Scientist: The binder covers a largely helical surface of a protein adenylyltransferase, where hydrophobic side chains lie among charged ones.

The target sequence is: MDALSLLREHEPELKKRFSVAKIGIFGSFSRREERLDSDVDILVTFQEGKKTFDNFMGTKFYLEDLFQRKVDLVTDAALKPLIREPILQEVVYA

The starting antibody Fv, numbered sequentially along each chain, is: VH: QVQLVQSGAEVKKPGSSVKVSCKASGGTFSLHNYHWVRQAPGQGLEWIGRIFLALGIINYNQKFKGRATITADKSTSTAYMELSSLRSEDTAVYYCARLSIEEGAAMAYWGQGTLVTVSS VL: QIQLTQSPSSLSASVGDRVTITCSASSSLRRLYWYQQKPGKAPKAWIYYTSNLLSGVPSRFSGSGSGTDYTLTISSLQPEDFATYYCQQRREFPYTFGGGTKVEIK

Computed backbone of the complex, before any changes:
């Protein structure tokens, strides 16, 4: 399963096109527990002042094309306190 | 400079099989989606199936399921499509194509096509 | 499977004409692709996501639409635009193409 390699190959375009600062995989793909139809869980941060609807949705759609499946795109700020540290320990950045 | 080079034209008898190859260069072969599309003479485009190597996924048009087999060889950067139990209606140009994710996953890279003629 | 019906199946036009090609889907789509094909050649990707031009596609081409109804428009037809144009959906398997619209010289 080369989901991380896919993400790494495209990280430069994500940074250029959507002002992504950091991006990583967590959830079932990070734990290698994914099913054939599993959604891909992605944690993203944007450059300062660049967290916009267009950048967020553009990143999401690009990643859905990349993975050929639904992507659950989450920002750092959207992580609820109780689940934040477990996710940050699990995430594998590109 | 992504290039897809396909095997040469073939003439086949009904009931036999054909295996078309598609050698890719320019980029990382194992991370891409390779699609097969055919076009009968004077007709439109028909999707056969695809292989998504990075996730190990293969999908077929149900019209061809049971007759079409899509495979890949990472060591030679080559995708294959084999069609069995050939009949005259399978006479067509067979194309391989790769997605360009940067351009909305459009099928932006195409092989030159392989004419397969099925004649009695 | 989702059927795509292109209209017209063929048309004749003069250089400089405005040309509009339609693609109607049997089910609602989120986005549509267009391809150009010249005789003896592989298709070329032309428009992605309904309205975005592929690199190298002249600005006289445009795409629009939503739901089940989509169009490709050439604002001022040029000699190199005489080709067959196909729409494609990728909402569900099997991926399907429209039957094509052949644009010919009048």
């Amino acid at each position: 399963m080369d989901a991380l390699s896919l993400l790494r190959e495209h990280e430069p375009e994500l940074k250029k096109r959507f002002s992504v600062a950091k991006i990583g995989i967590f959830g079932s793909f990070s734990r290698r527990e994914e099913r054939l139809d599993s959604d891909v869980d992605i944690l993203v941060t944007f450059q300062e002042g660049k967290k916009t609807f267009d950048n967020f949705m553009g990143t999401k759609f690009y990643l859905e094309d990349l993975f050929q499946r639904k992507v659950d795109l989450v920002t750092d700020a959207a992580l609820k306190p109780l689940i934040r540290e477990p996710i940050l320990q699990e995430v594998v950045y590109a | 400079q992504v290039q897809l080079v396909q095997s040469g034209a073939e003439v086949k008898k009904p009931g036999s099989s054909v295996k078309v190859s598609c050698k890719a260069s320019g980029g990382t072969f194992s991370l891409h989606n390779y699609h097969w599309v055919r076009q009968a003479p004077g007709q439109g485009l028909e999707w056969i199936g695809r292989i998504f190597l990075a996730l190990g996924i293969i999908n077929y048009n149900q019209k061809f399921k049971g007759r079409a087999t899509i495979t890949a060889d990472k060591s030679t950067s080559t995708a294959y499509m084999e069609l069995s139990s050939l009949r005259s209606e399978d006479t067509a140009v067979y194309y391989c194509a790769r997605l360009s994710i940067e351009e909305g996953a459009a099928m932006a890279y195409w092989g030159q096509g392989t004419l397969v003629t099925v004649s009695s | 499977q989702i059927q795509l019906t292109q209209s017209p199946s063929s048309l004749s036009a003069s250089v400089g004409d405005r040309v509009t090609i339609t693609c109607s889907a049997s089910s609602s789509l989120r986005r549509l692709y267009w391809y150009q094909q010249k005789p003896g050649k592989a298709p070329k990707a032309w428009i992605y996501y309904t309205s975005n031009l592929l690199s190298g596609v002249p600005s006289r081409f445009s795409g629009s639409g939503s739901g089940t109804d989509y169009t490709l428009t050439i604002s001022s037809l040029q000699p190199e635009d005489f080709a067959t144009y196909y729409c494609q959906q990728r909402r569900e398997f099997p991926y399907t193409f429209g039957g094509g619209t052949k644009v010919e010289i009048k």

Colleague: Every structure and effect here comes from computation rather than measurement. Initially, VH CDR-H2 covers target Leu6 and its neighbours, CDR-H3 lies against target His10 and Tyr62, and VL Arg31 and Tyr49 engage target Asp65.

Scientist: Could VL p.Arg90Gly, in CDR-L3, cost the binder some grip?

Colleague: No, the predicted grip tightens, making this the incumbent. Arginine only grazes target Gln68, glycine makes no lasting contact, and VL Tyr49 stops packing against target Asp65. These contacts don't explain the gain.

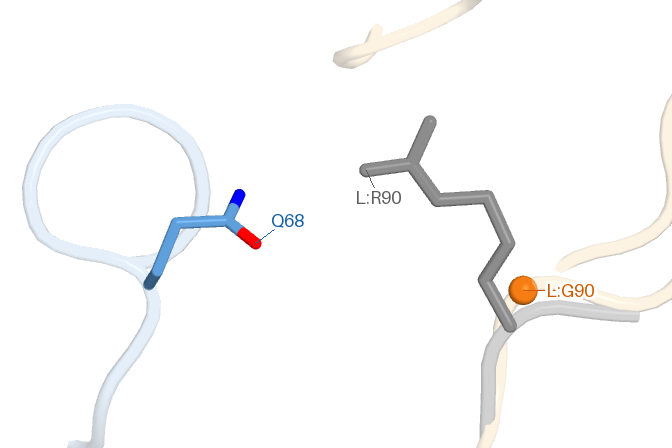
VL p.Arg90Gly is shown near target Gln68, with the old side chain gray, the new residue orange and target residues blue. Here and below, any dashes link polar atoms that lie close in one sampled model; the text goes by what most predictions agree on, which may be fewer bonds.

Scientist: Should we expect VH p.Ile101Phe, in CDR-H3, to improve the binder?

Colleague: No, expect a steep decline. Isoleucine nestles against target His10, Tyr62, Asp65 and Leu66, whereas the phenylalanine variant cannot be placed reliably. The ring may fit that space poorly.

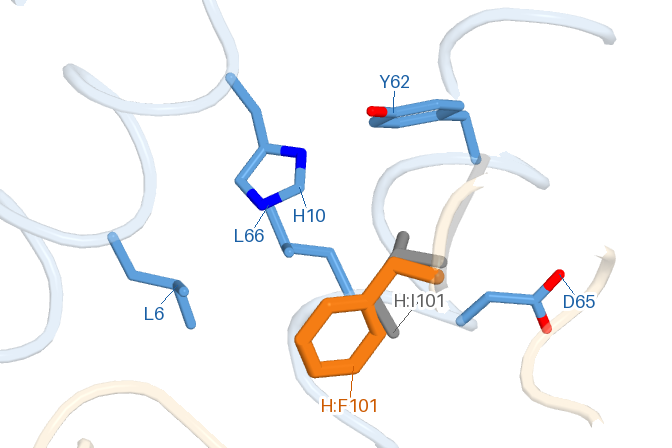
VH p.Ile101Phe is shown with target Leu6, His10, Tyr62, Asp65 and Leu66.

Scientist: How does VH p.Gly56Phe/p.Glu102Ile fare against the incumbent?

Colleague: It fares better in the prediction, and both changes carry forward. In CDR-H2, phenylalanine reaches target Met1, where glycine had no steady contact. In CDR-H3, isoleucine keeps glutamate's packing against target Glu13 and backbone hydrogen bond to Arg17. VH Leu55 gains target Leu6, while VH Leu31 and Phe52 lose target Glu9 and Phe67, respectively. Added hydrophobic contact or less repulsion from target Glu13 could be responsible.

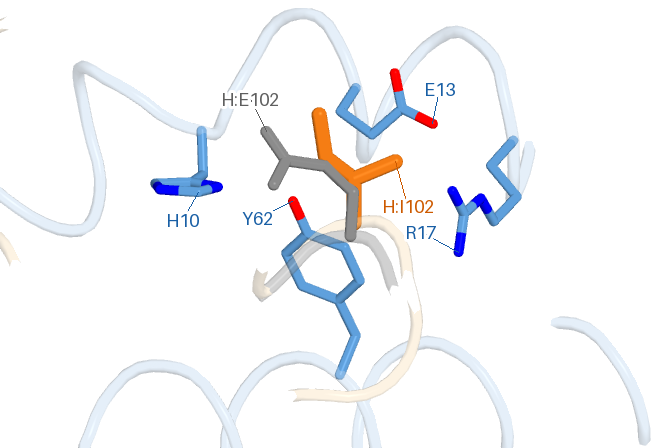
VH p.Glu102Ile is shown with target His10, Glu13, Arg17 and Tyr62.

Scientist: Could VL p.Arg91Asp, in CDR-L3, loosen the grip?

Colleague: No, the modelled grip stays about the same, so the incumbent stands. Neither residue holds a target contact, and a new salt bridge between VL Arg30 and target Glu64 brings no evident benefit.

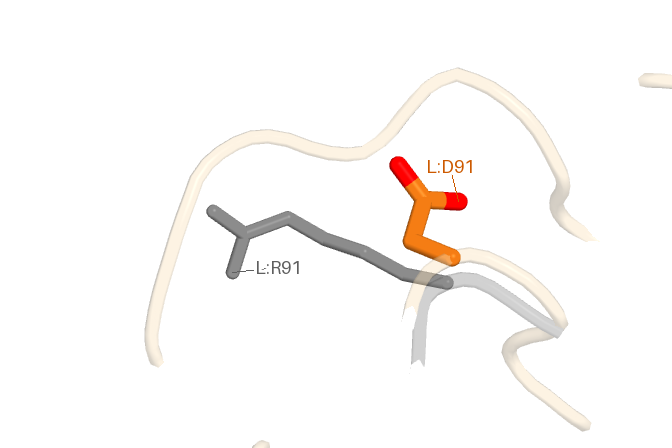
VL p.Arg91Asp is shown with no target residue close enough to draw.

Scientist: If we introduce VH p.Ile101His/p.Ile102Lys, should we expect improvement?

Colleague: No, expect a large decline. The two isoleucines cover the target from His10 and Glu13 across to Leu66, and their replacement leaves no dependable pose. Polar side chains may suit this patch poorly, but the trial cannot separate the two changes.

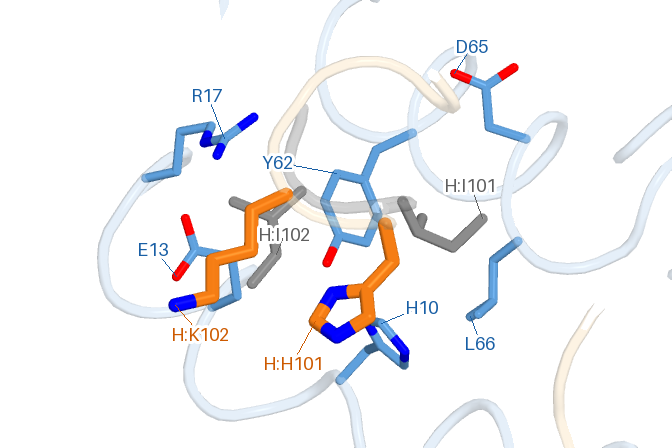
VH p.Ile101His/p.Ile102Lys is laid onto the earlier pose, beside target His10, Glu13, Arg17 and Tyr62.

Scientist: Briefly, how does VH p.Phe56Tyr/p.Ile101Leu compare?

Colleague: It is predicted to fare far worse. One change adds a hydroxyl to the ring touching target Met1, and the other moves a side-chain branch beside target Tyr62 and Leu66. Both look conservative, yet the binder's placement becomes uncertain, suggesting that a close fit matters at one or both positions.

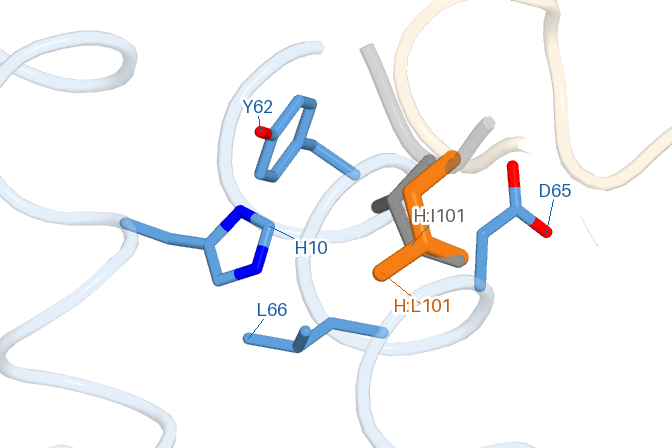
VH p.Ile101Leu is shown with target His10, Tyr62, Asp65 and Leu66.

Scientist: Could VH p.Phe52Leu/VL p.Arg31Lys cost some grip?

Colleague: Yes, the predicted grip loosens. In CDR-H2, phenylalanine rests against target Leu6 and Gln68, while leucine merely brushes Gln68. In CDR-L1, lysine preserves arginine's salt bridge to target Asp65. Lost aromatic packing is therefore the likelier cause, though it isn't isolated.

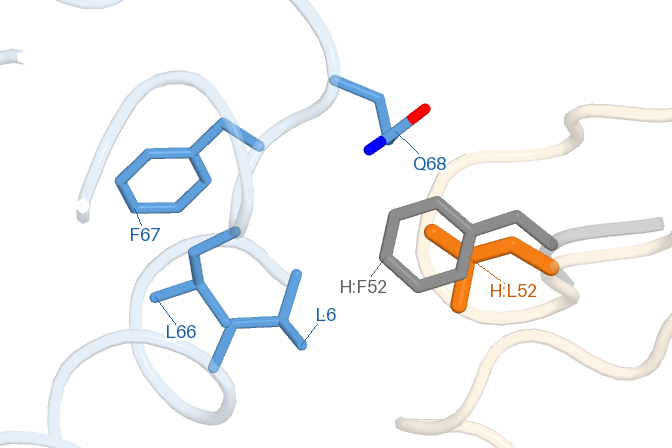
VH p.Phe52Leu is shown with target Leu6, Leu66, Phe67 and Gln68.

Scientist: Would you expect VH p.Asn33Gln/p.Phe52Leu to help?

Colleague: No, expect a decline. In CDR-H1, glutamine touches target Gln68 as asparagine does, but VH Leu52 keeps none of the ring's contacts. VH Ala105 also loses target Asp65. New packing of VH Phe56 against target Leu36, and VH Ile57 against target Gln68, apparently cannot compensate.

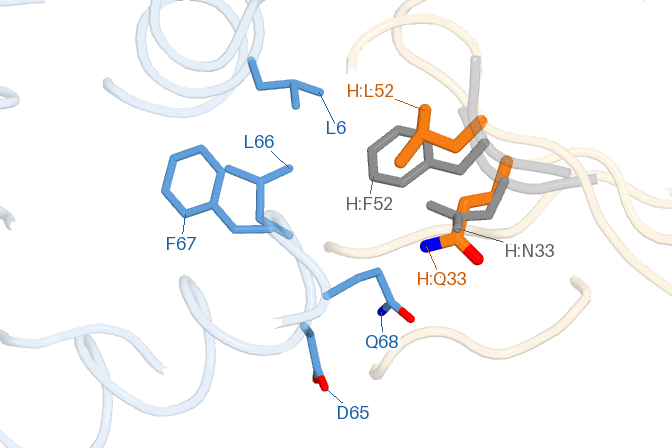
VH p.Asn33Gln/p.Phe52Leu is shown with target Leu6, Asp65, Phe67 and Gln68.

Scientist: How does VH p.Ile101Asp fare?

Colleague: Far worse, by prediction. No credible pose emerges. The change puts a short acid where isoleucine meets target Tyr62, Asp65 and Leu66, plausibly sacrificing hydrophobic packing while bringing like charges together.

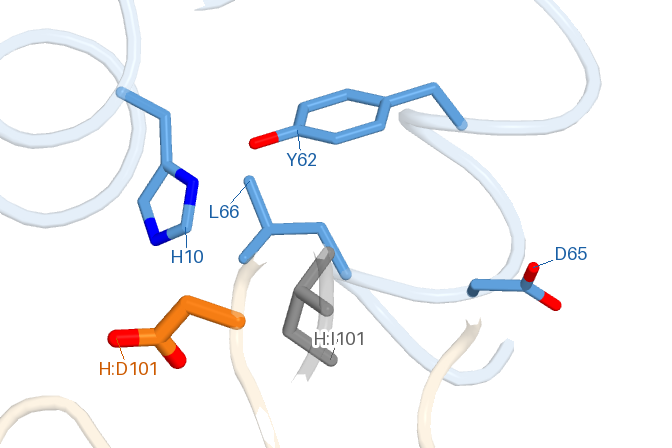
VH p.Ile101Asp is shown with target His10, Tyr62, Asp65 and Leu66.

Scientist: Could VH p.Leu31Tyr, in CDR-H1, weaken the hold?

Colleague: No, the computed hold is much as before, and leucine stays. Tyrosine retains its contacts with target Asp2, Ser5 and Leu6 and adds Glu9. There seems to be room for a ring, but little reward.

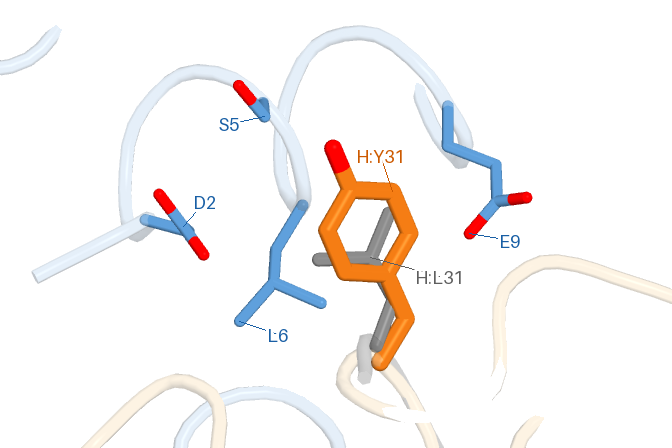
VH p.Leu31Tyr is shown with target Asp2, Ser5, Leu6 and Glu9.

Scientist: Should VH p.Leu31Glu/p.Asn33Tyr improve the binder?

Colleague: No, expect a sharp decline. The binder has no reliable placement. Glutamate might be repelled by target Asp2, which leucine touches, or tyrosine might crowd target Gln68, where asparagine fits.

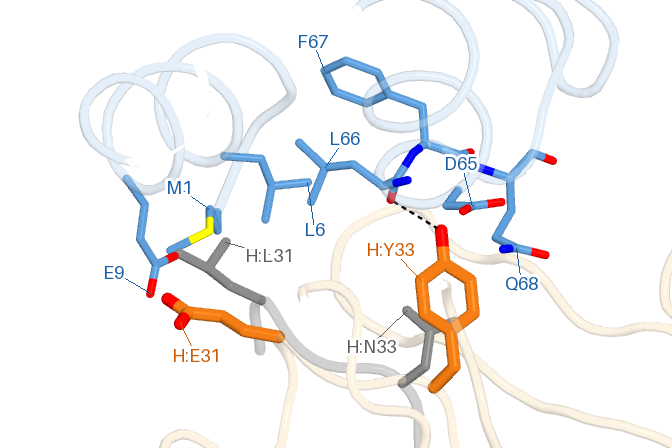
VH p.Leu31Glu/p.Asn33Tyr is shown with target Leu6, Glu9, Asp65 and Gln68.

Scientist: How does VH p.Phe56Tyr/p.Leu99Phe compare with the incumbent?

Colleague: It fares much worse in the prediction. In the incumbent, VH Phe56 meets target Met1, and Leu99 in CDR-H3 skims target Gln68. The variant's pose is unresolved. Extra bulk may disturb CDR-H3, though the tyrosine, shared with an earlier poor trial, is also suspect.

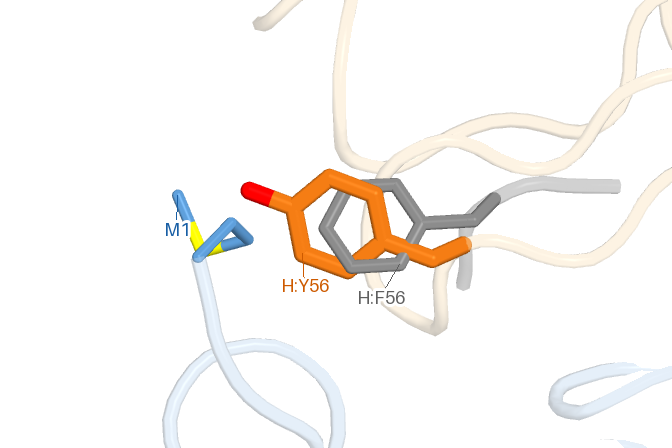
VH p.Phe56Tyr is shown with target Met1.

Scientist: Could VH p.His32Tyr/p.Phe52Leu cost some grip?

Colleague: Yes, the modelled grip loosens greatly. VH His32, in CDR-H1, has no stable target contact, while VH Phe52 lies against target Leu6 and Gln68. The new contacts are uncertain, but tyrosine might distort its loop and compound the loss of that packing.

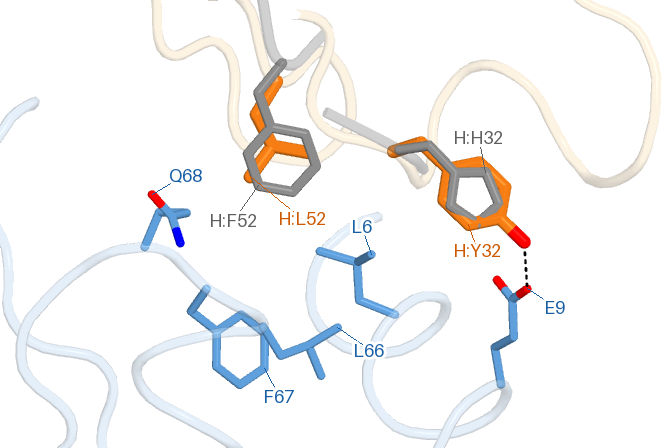
VH p.His32Tyr/p.Phe52Leu is shown with target Leu6, Glu9, Phe67 and Gln68.

Scientist: With VH p.Gly104Arg/p.Ala105Met, should we expect improvement?

Colleague: No, expect a large decline. These small CDR-H3 residues sit by target Asp65, glycine grazing it and alanine pressing against it. Their replacements yield no trustworthy pose, perhaps because long side chains lack room, however attractive arginine's charge looks.

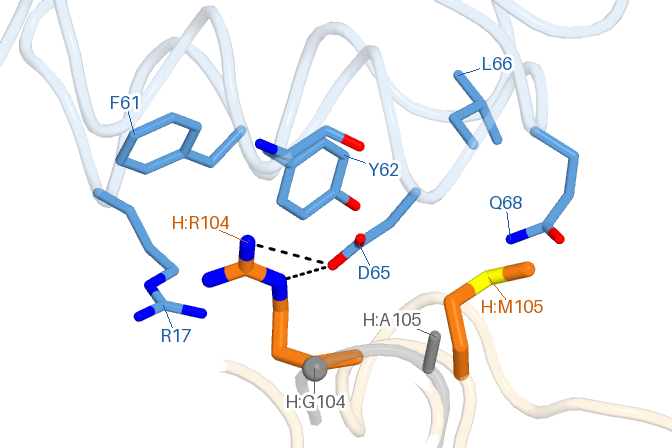
VH p.Gly104Arg/p.Ala105Met is shown with target Arg17, Phe61, Tyr62 and Asp65.

Scientist: How does VH p.Leu31Lys/p.Ala105Lys fare?

Colleague: It is predicted to fare far worse. Leucine touches target Asp2, Ser5 and Leu6, and alanine touches target Asp65. With two lysines, the binder cannot be positioned confidently. Nearby acids apparently aren't enough to accommodate both long, charged side chains.

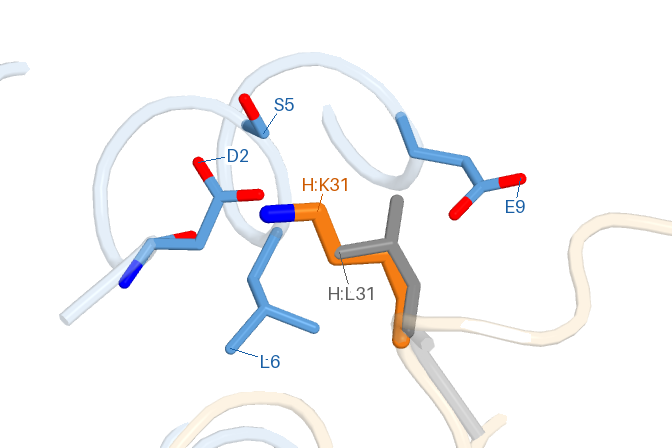
VH p.Leu31Lys is laid onto the earlier pose, beside target Asp2, Ser5, Leu6 and Glu9.

Scientist: Could VH p.Ile57Asp/VL p.Arg91Asp loosen the grip?

Colleague: No, the predicted grip tightens, and both changes join the incumbent. In CDR-H2, isoleucine only brushes target Phe67, Gln68 and Arg69, whereas aspartate forms a salt bridge with Arg69. VL position 91 still has no steady contact, and VL Arg30 again pairs with target Glu64. Since the VL change alone made little difference, VH Asp57 probably drives the gain.

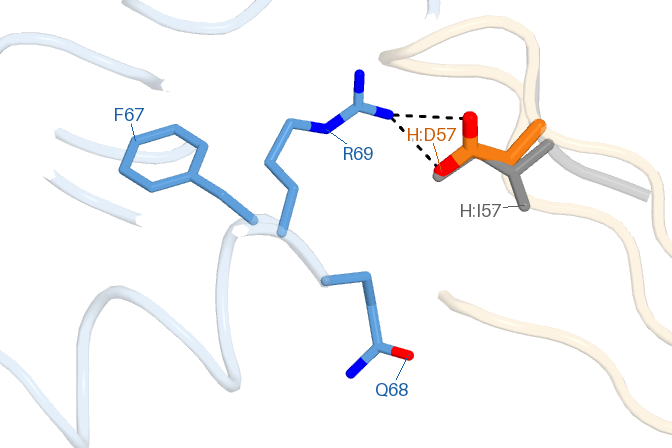
VH p.Ile57Asp is shown with target Phe67, Gln68 and Arg69.

Scientist: Should we expect VH p.Leu55Phe/p.Ile101Lys to improve the binder?

Colleague: No, expect a steep decline. In CDR-H2, phenylalanine keeps leucine's contacts with target Ala3, Leu6, Phe67 and Arg69, trading Met1 for Phe29. Lysine keeps target His10 and Leu66 and forms a salt bridge with Glu9, but loses Tyr62 and Asp65. VH Ala54 and Ile102 also stop packing against target Leu6 and Glu13, respectively. The lost packing seems to outweigh the new bridge.

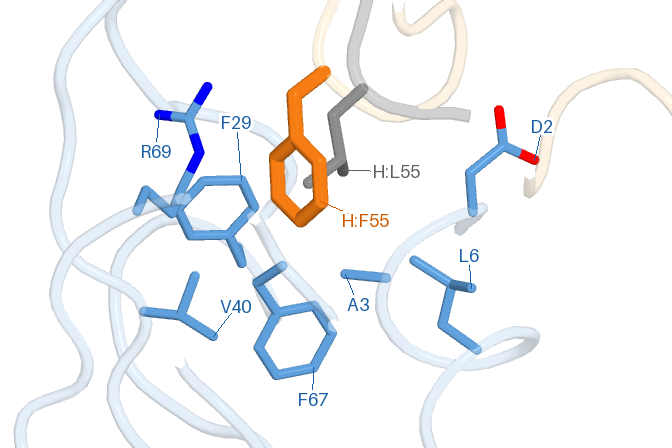
VH p.Leu55Phe is shown with target Ala3, Leu6, Phe29, Phe67 and Arg69.

Scientist: Which design ranks best overall?

Colleague: The one carrying VH p.Gly56Phe/p.Ile57Asp/p.Glu102Ile and VL p.Arg90Gly/p.Arg91Asp. It is predicted to be far better than the start, with a confidently modelled interface.

Its sequence is: VH: QVQLVQSGAEVKKPGSSVKVSCKASGGTFSLHNYHWVRQAPGQGLEWIGRIFLALFDINYNQKFKGRATITADKSTSTAYMELSSLRSEDTAVYYCARLSIIEGAAMAYWGQGTLVTVSS VL: QIQLTQSPSSLSASVGDRVTITCSASSSLRRLYWYQQKPGKAPKAWIYYTSNLLSGVPSRFSGSGSGTDYTLTISSLQPEDFATYYCQQGDEFPYTFGGGTKVEIK

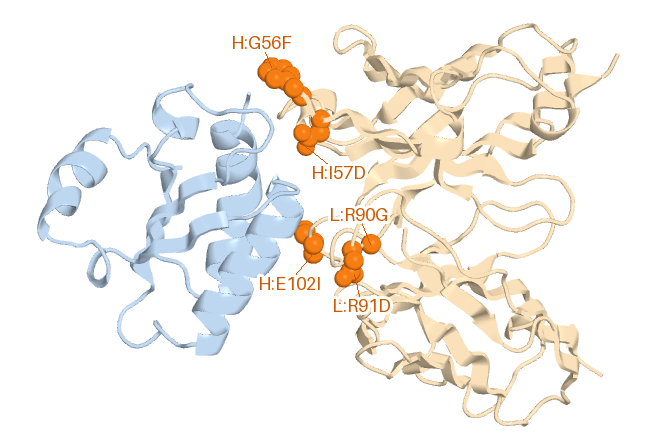
The final complex shows the target in pale blue, the binder in pale orange and side chains differing from the start as orange spheres.

Scientist: What does this target want from a binder?

Colleague: The predictions favor closely fitted hydrophobic contacts flanked by salt bridges. VH Ile101 sits against target His10, Tyr62, Asp65 and Leu66, and every variant replacing it ranks far worse. Around target Leu6 and Met1, they favor aromatic VH Phe52 and Phe56 with aliphatic Leu55, while VH Ala54 and Ile102 supply backbone hydrogen bonds to target Asp2 and Arg17.

Among charges, they favor an acid at VH 57 facing target Arg69, with VL Arg31 and Tyr49 retained at target Asp65, and glycine over arginine at VL 90. They argue against shrinking VH Phe52, charging VH Leu31, or enlarging VH Gly104 and Ala105, although those warnings rest on paired changes.